User: The site on bacterial large ribosomal subunit protein bL21 mixes greasy strand side chains with exposed backbone and a few charges. How does a 77-residue minibinder cover the first while satisfying the rest?

Target: MKKAVITVAGLQYVVAEGDTINVNRLDADKKSYTFEAMLLIDDKKTTVGTPVVAGSRVVTEVTDAEARGEKVTAIRFKAKKRVTKVRGHKQSLTTLKIKSIA

Starting binder: SNPFERQARISVLFAEQRGTPKEIEFVTNEMEKYFKAGAFVVTEEDEEENARIYRRMLRRMRRIKRRKEAEAAAANQ

The predicted pose of the binder on its target:
Amino acid sequence: MKKAVITVAGLQYVVAEGDTINVNRLDADKKSYTFEAMLLIDDKKTTVGTPVVAGSRVVTEVTDAEARGEKVTAIRFKAKKRVTKVRGHKQSLTTLKIKSIA
Amino acid sequence: SNPFERQARISVLFAEQRGTPKEIEFVTNEMEKYFKAGAFVVTEEDEEENARIYRRMLRRMRRIKRRKEAEAAAANQ
Repeated sequence: MKKAVITVAGLQYVVAEGDTINVNRLDADKKSYTFEAMLLIDDKKTTVGTPVVAGSRVVTEVTDAEARGEKVTAIRFKAKKRVTKVRGHKQSLTTLKIKSIA
Repeated sequence: SNPFERQARISVLFAEQRGTPKEIEFVTNEMEKYFKAGAFVVTEEDEEENARIYRRMLRRMRRIKRRKEAEAAAANQ
């Protein structure tokens, strides 16, 4: 089973093929992202990056471009309490599935 | 930002989160090769700092490997 360490938006993630990870929202409106591995583990070899493993590819697919926060309008219409969107410094998250590690 | 330190931290992170004892050994061996080759050394101060980082990483990797071996042995009961 292939495993890797990648950096996404300044944070490191230890991943294996088939994993799903939640990262800080990526700015590009893409369906797929490819990252270079900082550490690559294959059944036959382990490669440590300097800083990345040249030629490596961690291919991901966006499976849930989770909406940034809650829909403020819907919340306001259904509740008298204030929606604290201004307060809700919630991280917008993107869900990535690890399709392949090479 | 010390590139060797970054790779040492990443190796430990991998070992903690997903590394099997065998994979931890392989990563440790690769980091040893970089250390002995003087990867990222520009000055004598870099060499000394990298030696400290390497020794600390090695202790951590060995501790994690032993812990996971013990956990695997306990799980066979």

Expert: It lays two helices across the site, with nonpolar side chains in the middle and polar contacts toward the edges. Every structure and outcome here is computed, with nothing measured in a lab. Each candidate makes swaps in the baseline, the best binder so far, and residues are the binder's unless I assign them to the target.

User: Does Q7I+S11M+R18F bind better or worse than the start in the predictions?

Expert: Far worse, with no reliable pose predicted. In the first helix, Q7 hydrogen-bonds to the backbone of target M38 and G49, R18 pairs with target D19, and S11 only grazes target L39. Nonpolar replacements cannot supply those polar links, a plausible cost, though no single swap can be blamed.

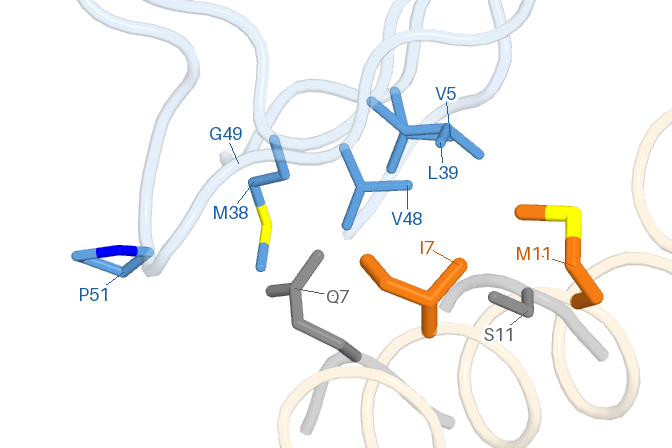
Q7I+S11M near target M38, L39 and G49, with old side chains gray, new ones orange and target residues blue. Only one of the repeated predictions is pictured each time, with dashes for its possible hydrogen bonds; a bond that most other predictions lack is treated as absent in the text.

User: Suppose L13F is present. Is the binder expected to be poorer?

Expert: No, it is predicted to be better, and becomes the baseline. L13 touches only target V14, whereas the ring spreads over target Q12, Y13 and V14. F14 also gains target V5, and E30 gains target V48. Broader coverage of the strands probably helps in this background.

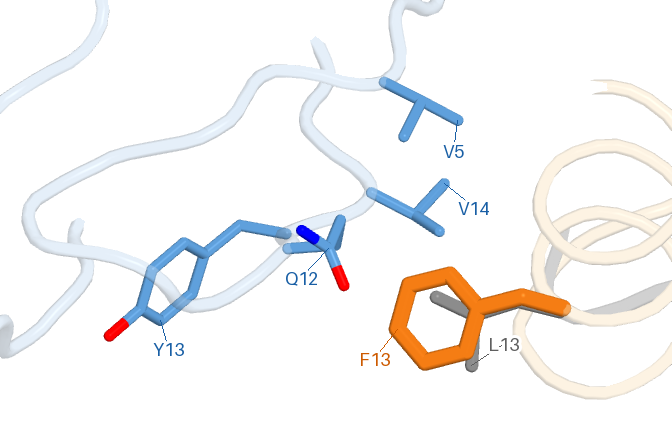
L13F beside target Q12, Y13 and V14.

User: Does F13T+R18Y+E30L raise, lower or preserve predicted binding?

Expert: It lowers it sharply, and the model cannot place the binder with confidence. Threonine offers less surface than F13, tyrosine lacks the charge R18 presents to target D19, and leucine replaces a glutamate lying against target V48. Any of these may contribute.

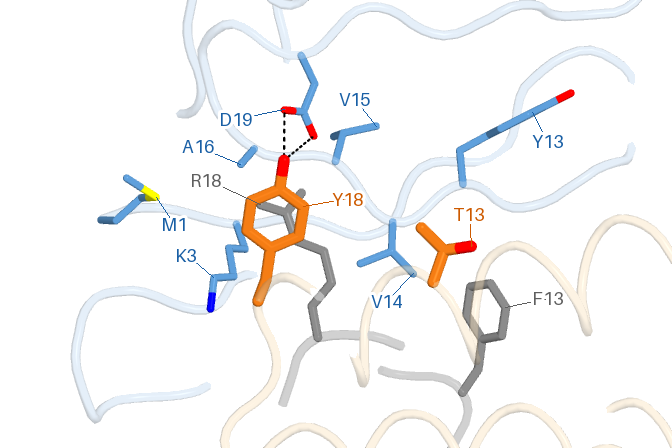
R18Y+F13T near target K3, Y13, V14 and D19.

User: Assess whether Q7L damages modelled binding.

Expert: It does; predicted binding suffers badly. Leucine still rests against target V48 and G49, but loses glutamine's hydrogen bonds to the backbone of target M38 and G49. With the surrounding residues as they are, nothing appears to repay that loss.

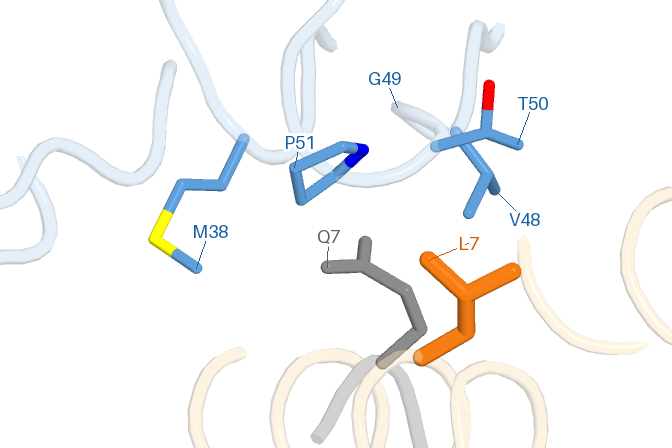
Q7L beside target M38, V48 and G49.

User: I'm considering ordering F40V. Is it predicted to bind better or worse?

Expert: Far worse; the prediction yields no dependable pose. F40 sits in a binder loop and leans on target T50. Valine may be too short to reach, or may support the binder's own fold less well.

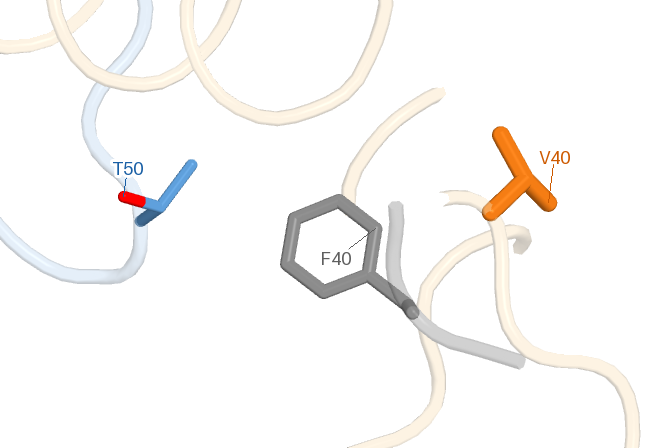
F40V laid onto the earlier pose, beside target T50.

User: Would Q7L+I10A+F26N make a poorer binder in the model?

Expert: No, a better one is predicted, and all three swaps carry forward. L7 reaches target P51 as well as V48 and G49. A10 keeps target M38 and L39 but gives up V5 and Q12, while N26 in the second helix settles against target T46, which F26 only brushed. Y34 gains a hydrogen bond to the backbone of target G49, although R6, V27 and M31 each lose a contact.

Since Q7L alone fares badly, one or both partners must change the balance. Perhaps the smaller alanine lets the helix sit in a way that suits leucine.

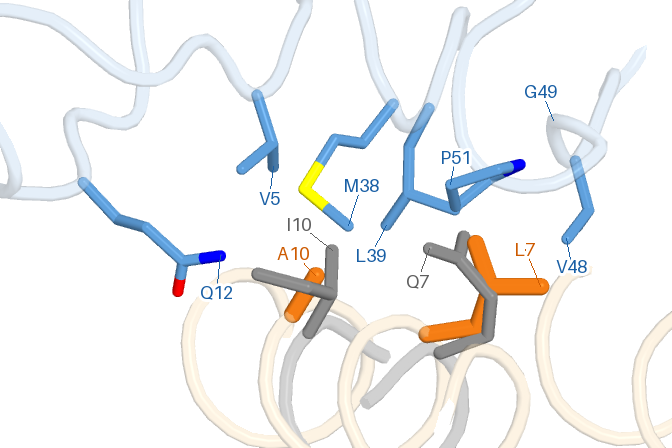
Q7L+I10A among target M38, L39, V48 and P51.

User: Indicate what F13H+F14V+Y34F does to predicted binding.

Expert: It lowers it greatly, leaving no trustworthy modelled pose. Histidine makes position 13 more polar, valine shrinks the F14 side chain that covers target K3, V5, V14 and I41, and phenylalanine lacks the Y34 hydroxyl that can bond to target backbone. Their effects cannot be separated.

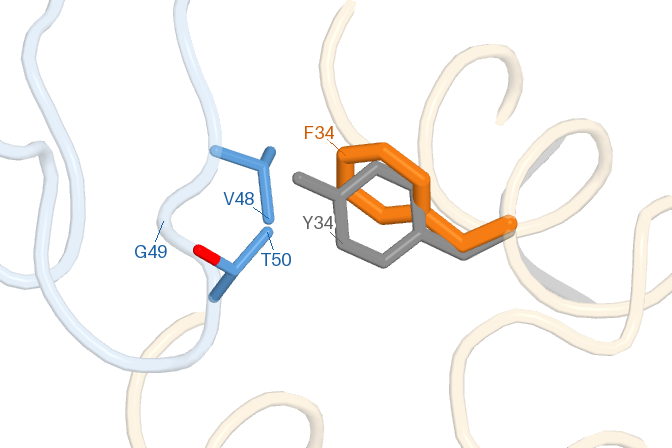
Y34F laid onto the earlier pose, near target V48, G49 and T50.

User: Is F14W expected to damage binding?

Expert: Yes, predicted binding suffers severely, and the pose is uncertain. Tryptophan is still aromatic, but its larger ring system probably does not fit the space phenylalanine fills between target K3, V5, V14 and I41.

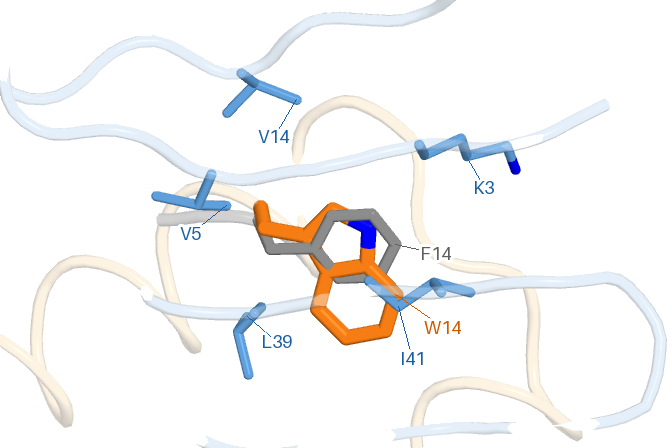
F14W among target K3, V5, V14 and I41.

User: Is F14M+Q17M+V27K predicted to bind better or worse than the baseline?

Expert: Far worse, with no convincing complex predicted. Position 14 trades a flat ring for a flexible chain, Q17 loses its amide beside target V14, and V27 becomes charged next to target T46. Looser packing or an awkwardly placed lysine could be responsible.

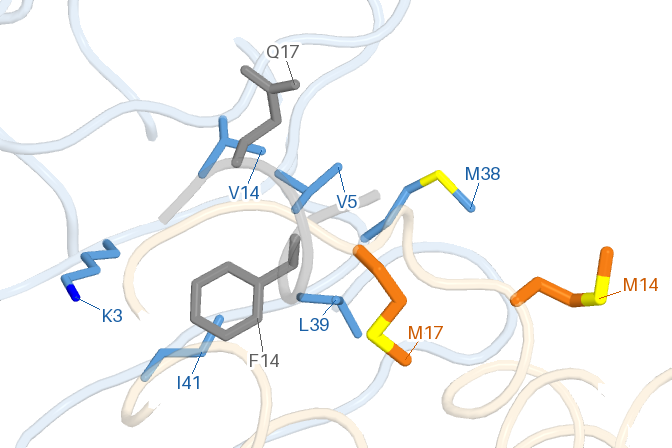
F14M+Q17M laid onto the earlier pose, near target K3, V14 and I41.

User: With Y34I present, would the modelled binder be poorer?

Expert: No, it is predicted to be about as good, and the baseline keeps Y34. Isoleucine retains contact with target V48 but loses target G49, T50 and the backbone hydrogen bonds, while A10 leaves target L39. Nonpolar contact with target V48 may be enough here.

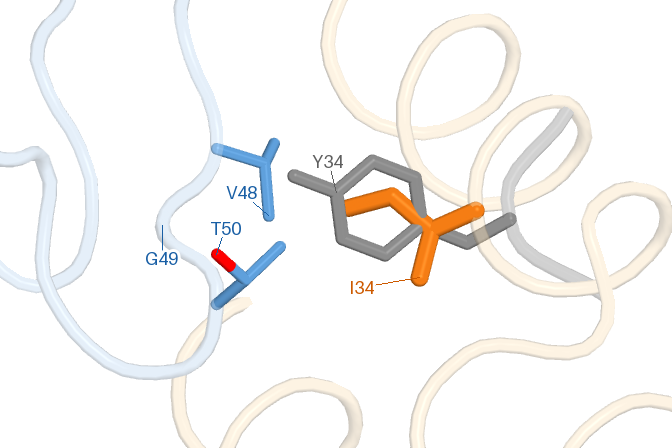
Y34I beside target V48, G49 and T50.

User: Does R6K+E23Q+Y34F raise, lower or preserve computed binding?

Expert: It lowers computed binding steeply. R6 rests on target P51, whereas lysine merely skims target M38. Q23 turns the salt bridge with target K3 into a neutral hydrogen bond, and F34 keeps target V48 and T50 without bonding to backbone. Since Y34I loses those bonds harmlessly, suspicion leans toward the other swaps or the combination.

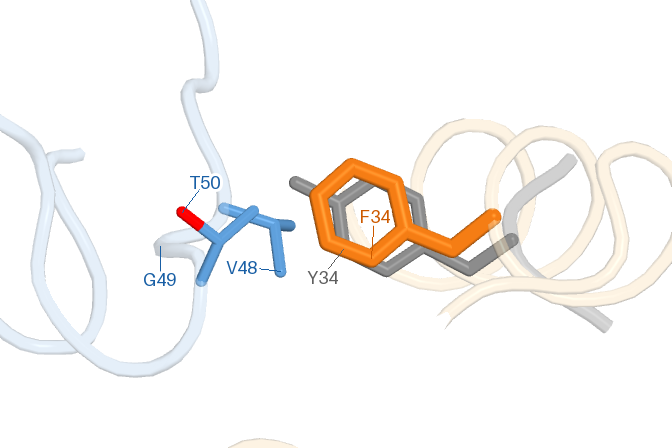
Y34F beside target V48, G49 and T50.

User: Assess whether F13L harms predicted binding.

Expert: It doesn't; predicted binding improves, making this the baseline. Leucine keeps target Q12 and V14 and releases target Y13. R6 gains a backbone hydrogen bond with target Q12, L7 reaches target M38, and A10 shifts from target M38 to V5, while F14 loses target V5 and V14. This reverses L13F, so the preferred size apparently depends on how the rest of the helix sits.

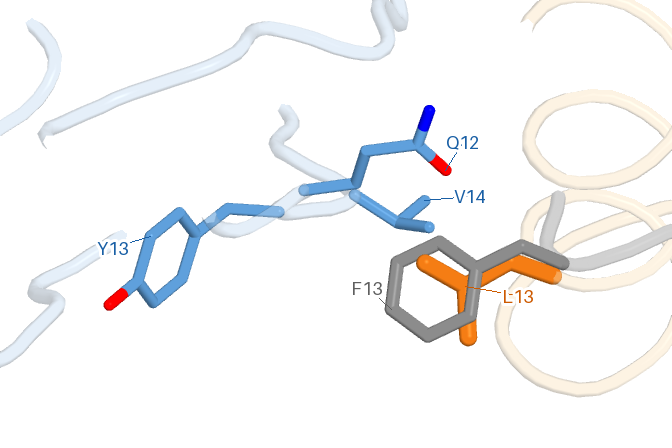
F13L beside target Q12, Y13 and V14.

User: If I order A10R+F14V+R18Q, should I expect better or worse binding?

Expert: Expect far worse; the model finds no secure pose. Arginine may crowd the spot where A10 meets target V5 and L39. Valine has less reach than F14 toward target K3 and I41, and glutamine cannot reproduce the salt bridge from R18 to target D19.

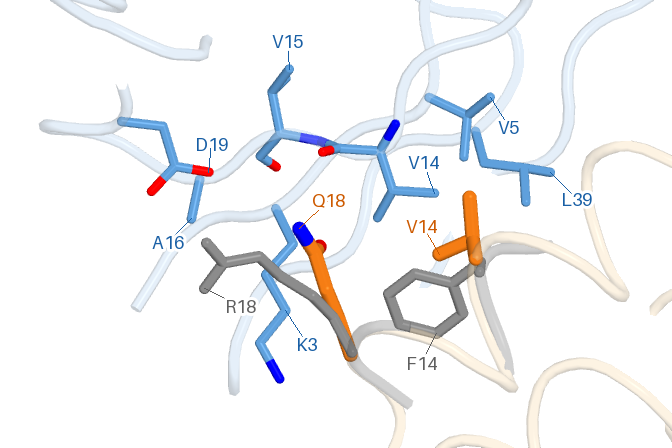
R18Q+F14V laid onto the earlier pose, near target K3, V14 and D19.

User: Suppose the swap is R9P. Is a poorer binder predicted?

Expert: Yes, the prediction is poorer. R9 hardly meets target Q12 and proline makes no lasting contact, yet R6 and A10 both lose their backbone hydrogen bonds with target Q12. Proline lacks an amide hydrogen and probably distorts the helix, displacing its neighbors.

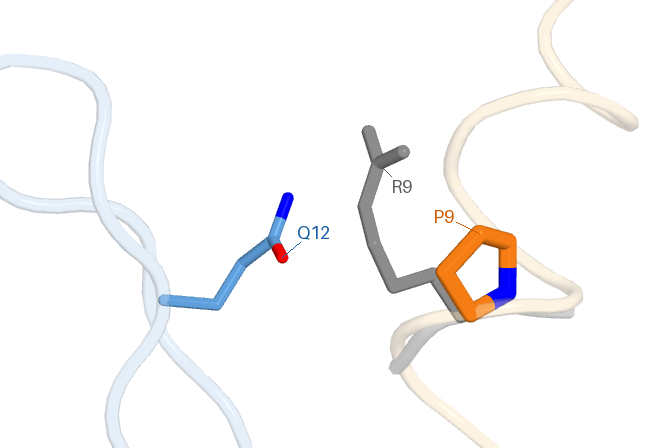
R9P near target Q12.

User: Which way does R6E+L7F+A10T move modelled binding, if at all?

Expert: Modelled binding falls a long way. E6 and T10 lack their predecessors' backbone bonds with target Q12, and F7 leaves target M38 and V48 to lie along target G49, T50 and P51. R9 gains a hydrogen bond to target Q12, but N26 loses target T46. Added bulk may be shifting the helix.

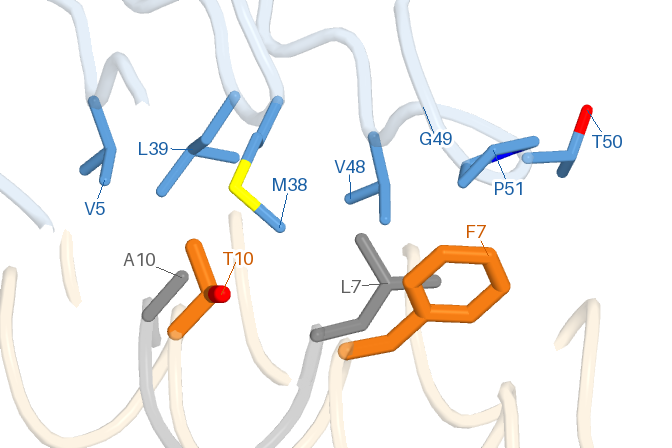
L7F+A10T near target V5, L39, G49 and P51.

User: Does A10T alone damage predicted binding?

Expert: It does; predicted binding suffers greatly. Threonine keeps target V5 but loses target L39 and the backbone bond with target Q12. R6 loses its bond there too, and L7 leaves target M38 and G49. The start accommodates isoleucine here, but the present arrangement seems to have little room for a branched side chain.

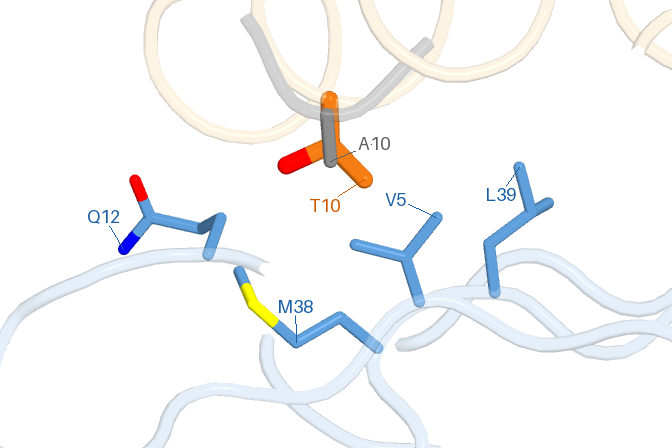
A10T among target V5, Q12, M38 and L39.

User: Is Q17K a better or worse candidate in the predictions?

Expert: Far worse; predicted binding drops and the binder adopts a different pose. Q17 lies against target V14, while lysine finds no stable partner. A charge may be unwelcome beside that nonpolar residue, but the contacts do not explain so large a change.

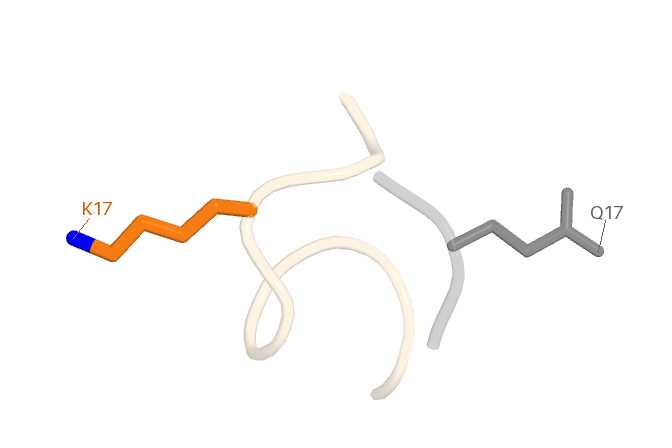
Q17K with the old binder laid onto the new pose, and no target residue near enough to draw.

User: Would R18N+E23D+Y34S be expected to make the binder poorer?

Expert: Yes, it is predicted to be poorer. N18 hydrogen-bonds to target K3 but loses target A16 and the salt bridge with target D19. D23 still pairs with target K3 but no longer reaches target I41, and S34 falls out of contact. All three are shorter, so lost reach is a reasonable reading.

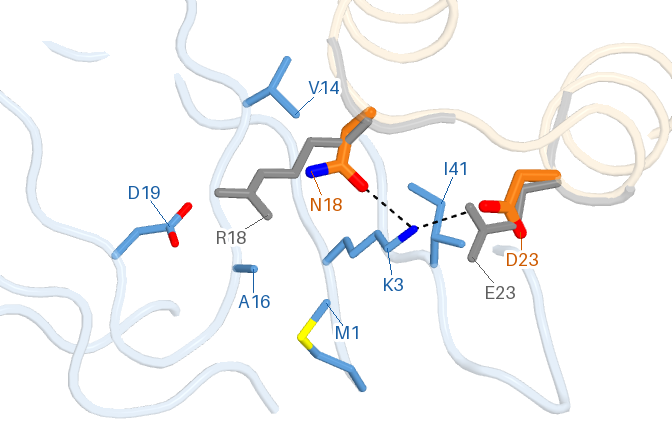
R18N+E23D near target K3, D19 and I41.

User: Does A10W+Q17W+E23Y raise, lower or preserve expected binding?

Expert: It lowers expected binding drastically, with no credible pose. Large rings replace A10 against target V5 and L39, Q17 against target V14, and E23 against target K3. Crowding and the missing charge pair are both plausible causes.

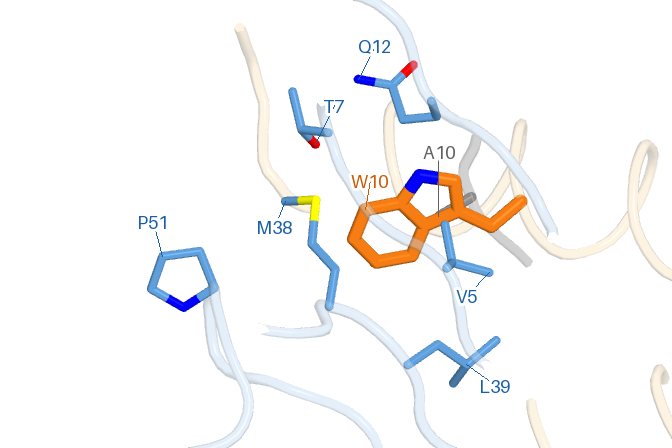
A10W among target V5, Q12, M38 and L39.

User: Which candidate is best overall?

Expert: The one carrying Q7L+I10A+F26N, with position 13 back at leucine. It is predicted to bind far better than the start, with a confidently modelled interface.

Final binder: SNPFERLARASVLFAEQRGTPKEIENVTNEMEKYFKAGAFVVTEEDEEENARIYRRMLRRMRRIKRRKEAEAAAANQ

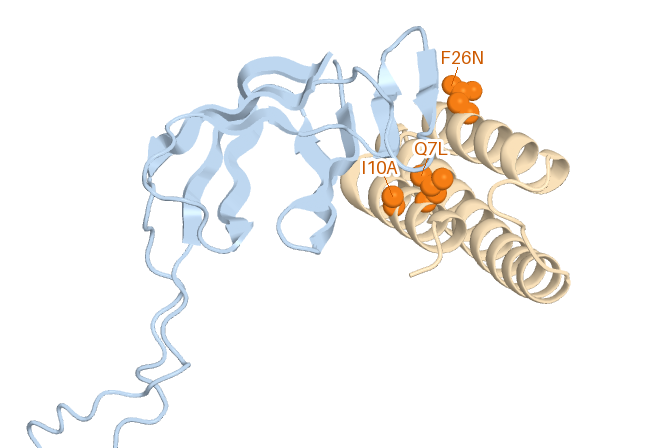
The final complex, with the target pale blue, the binder pale orange and side chains that differ from the start as orange spheres.

User: What does this target want from a binder?

Expert: The predictions favor a closely fitted first helix. L7 lies against target M38, V48, G49 and P51, and a small A10 against target V5 and L39, while R6 and A10 make backbone bonds with target Q12. L13 and Q17 cover target V14, and F14 covers target K3 and I41. These preferences are linked: leucine at 7 is favored only alongside I10A+F26N, and leucine beats phenylalanine at 13 only after those three swaps.

The best-ranked candidates also keep R18 paired with target D19 and E23 with target K3, although neither is tested alone. Farther along, they place F40 on target T50, and either tyrosine or isoleucine at 34 serves against target V48.

On this final backdrop, the predictions argue against enlarging A10, or putting proline at 9 or lysine at 17. Earlier candidates likewise argue against tryptophan at 14, valine at 40, and trading polar contacts for nonpolar surface that gains no new packing.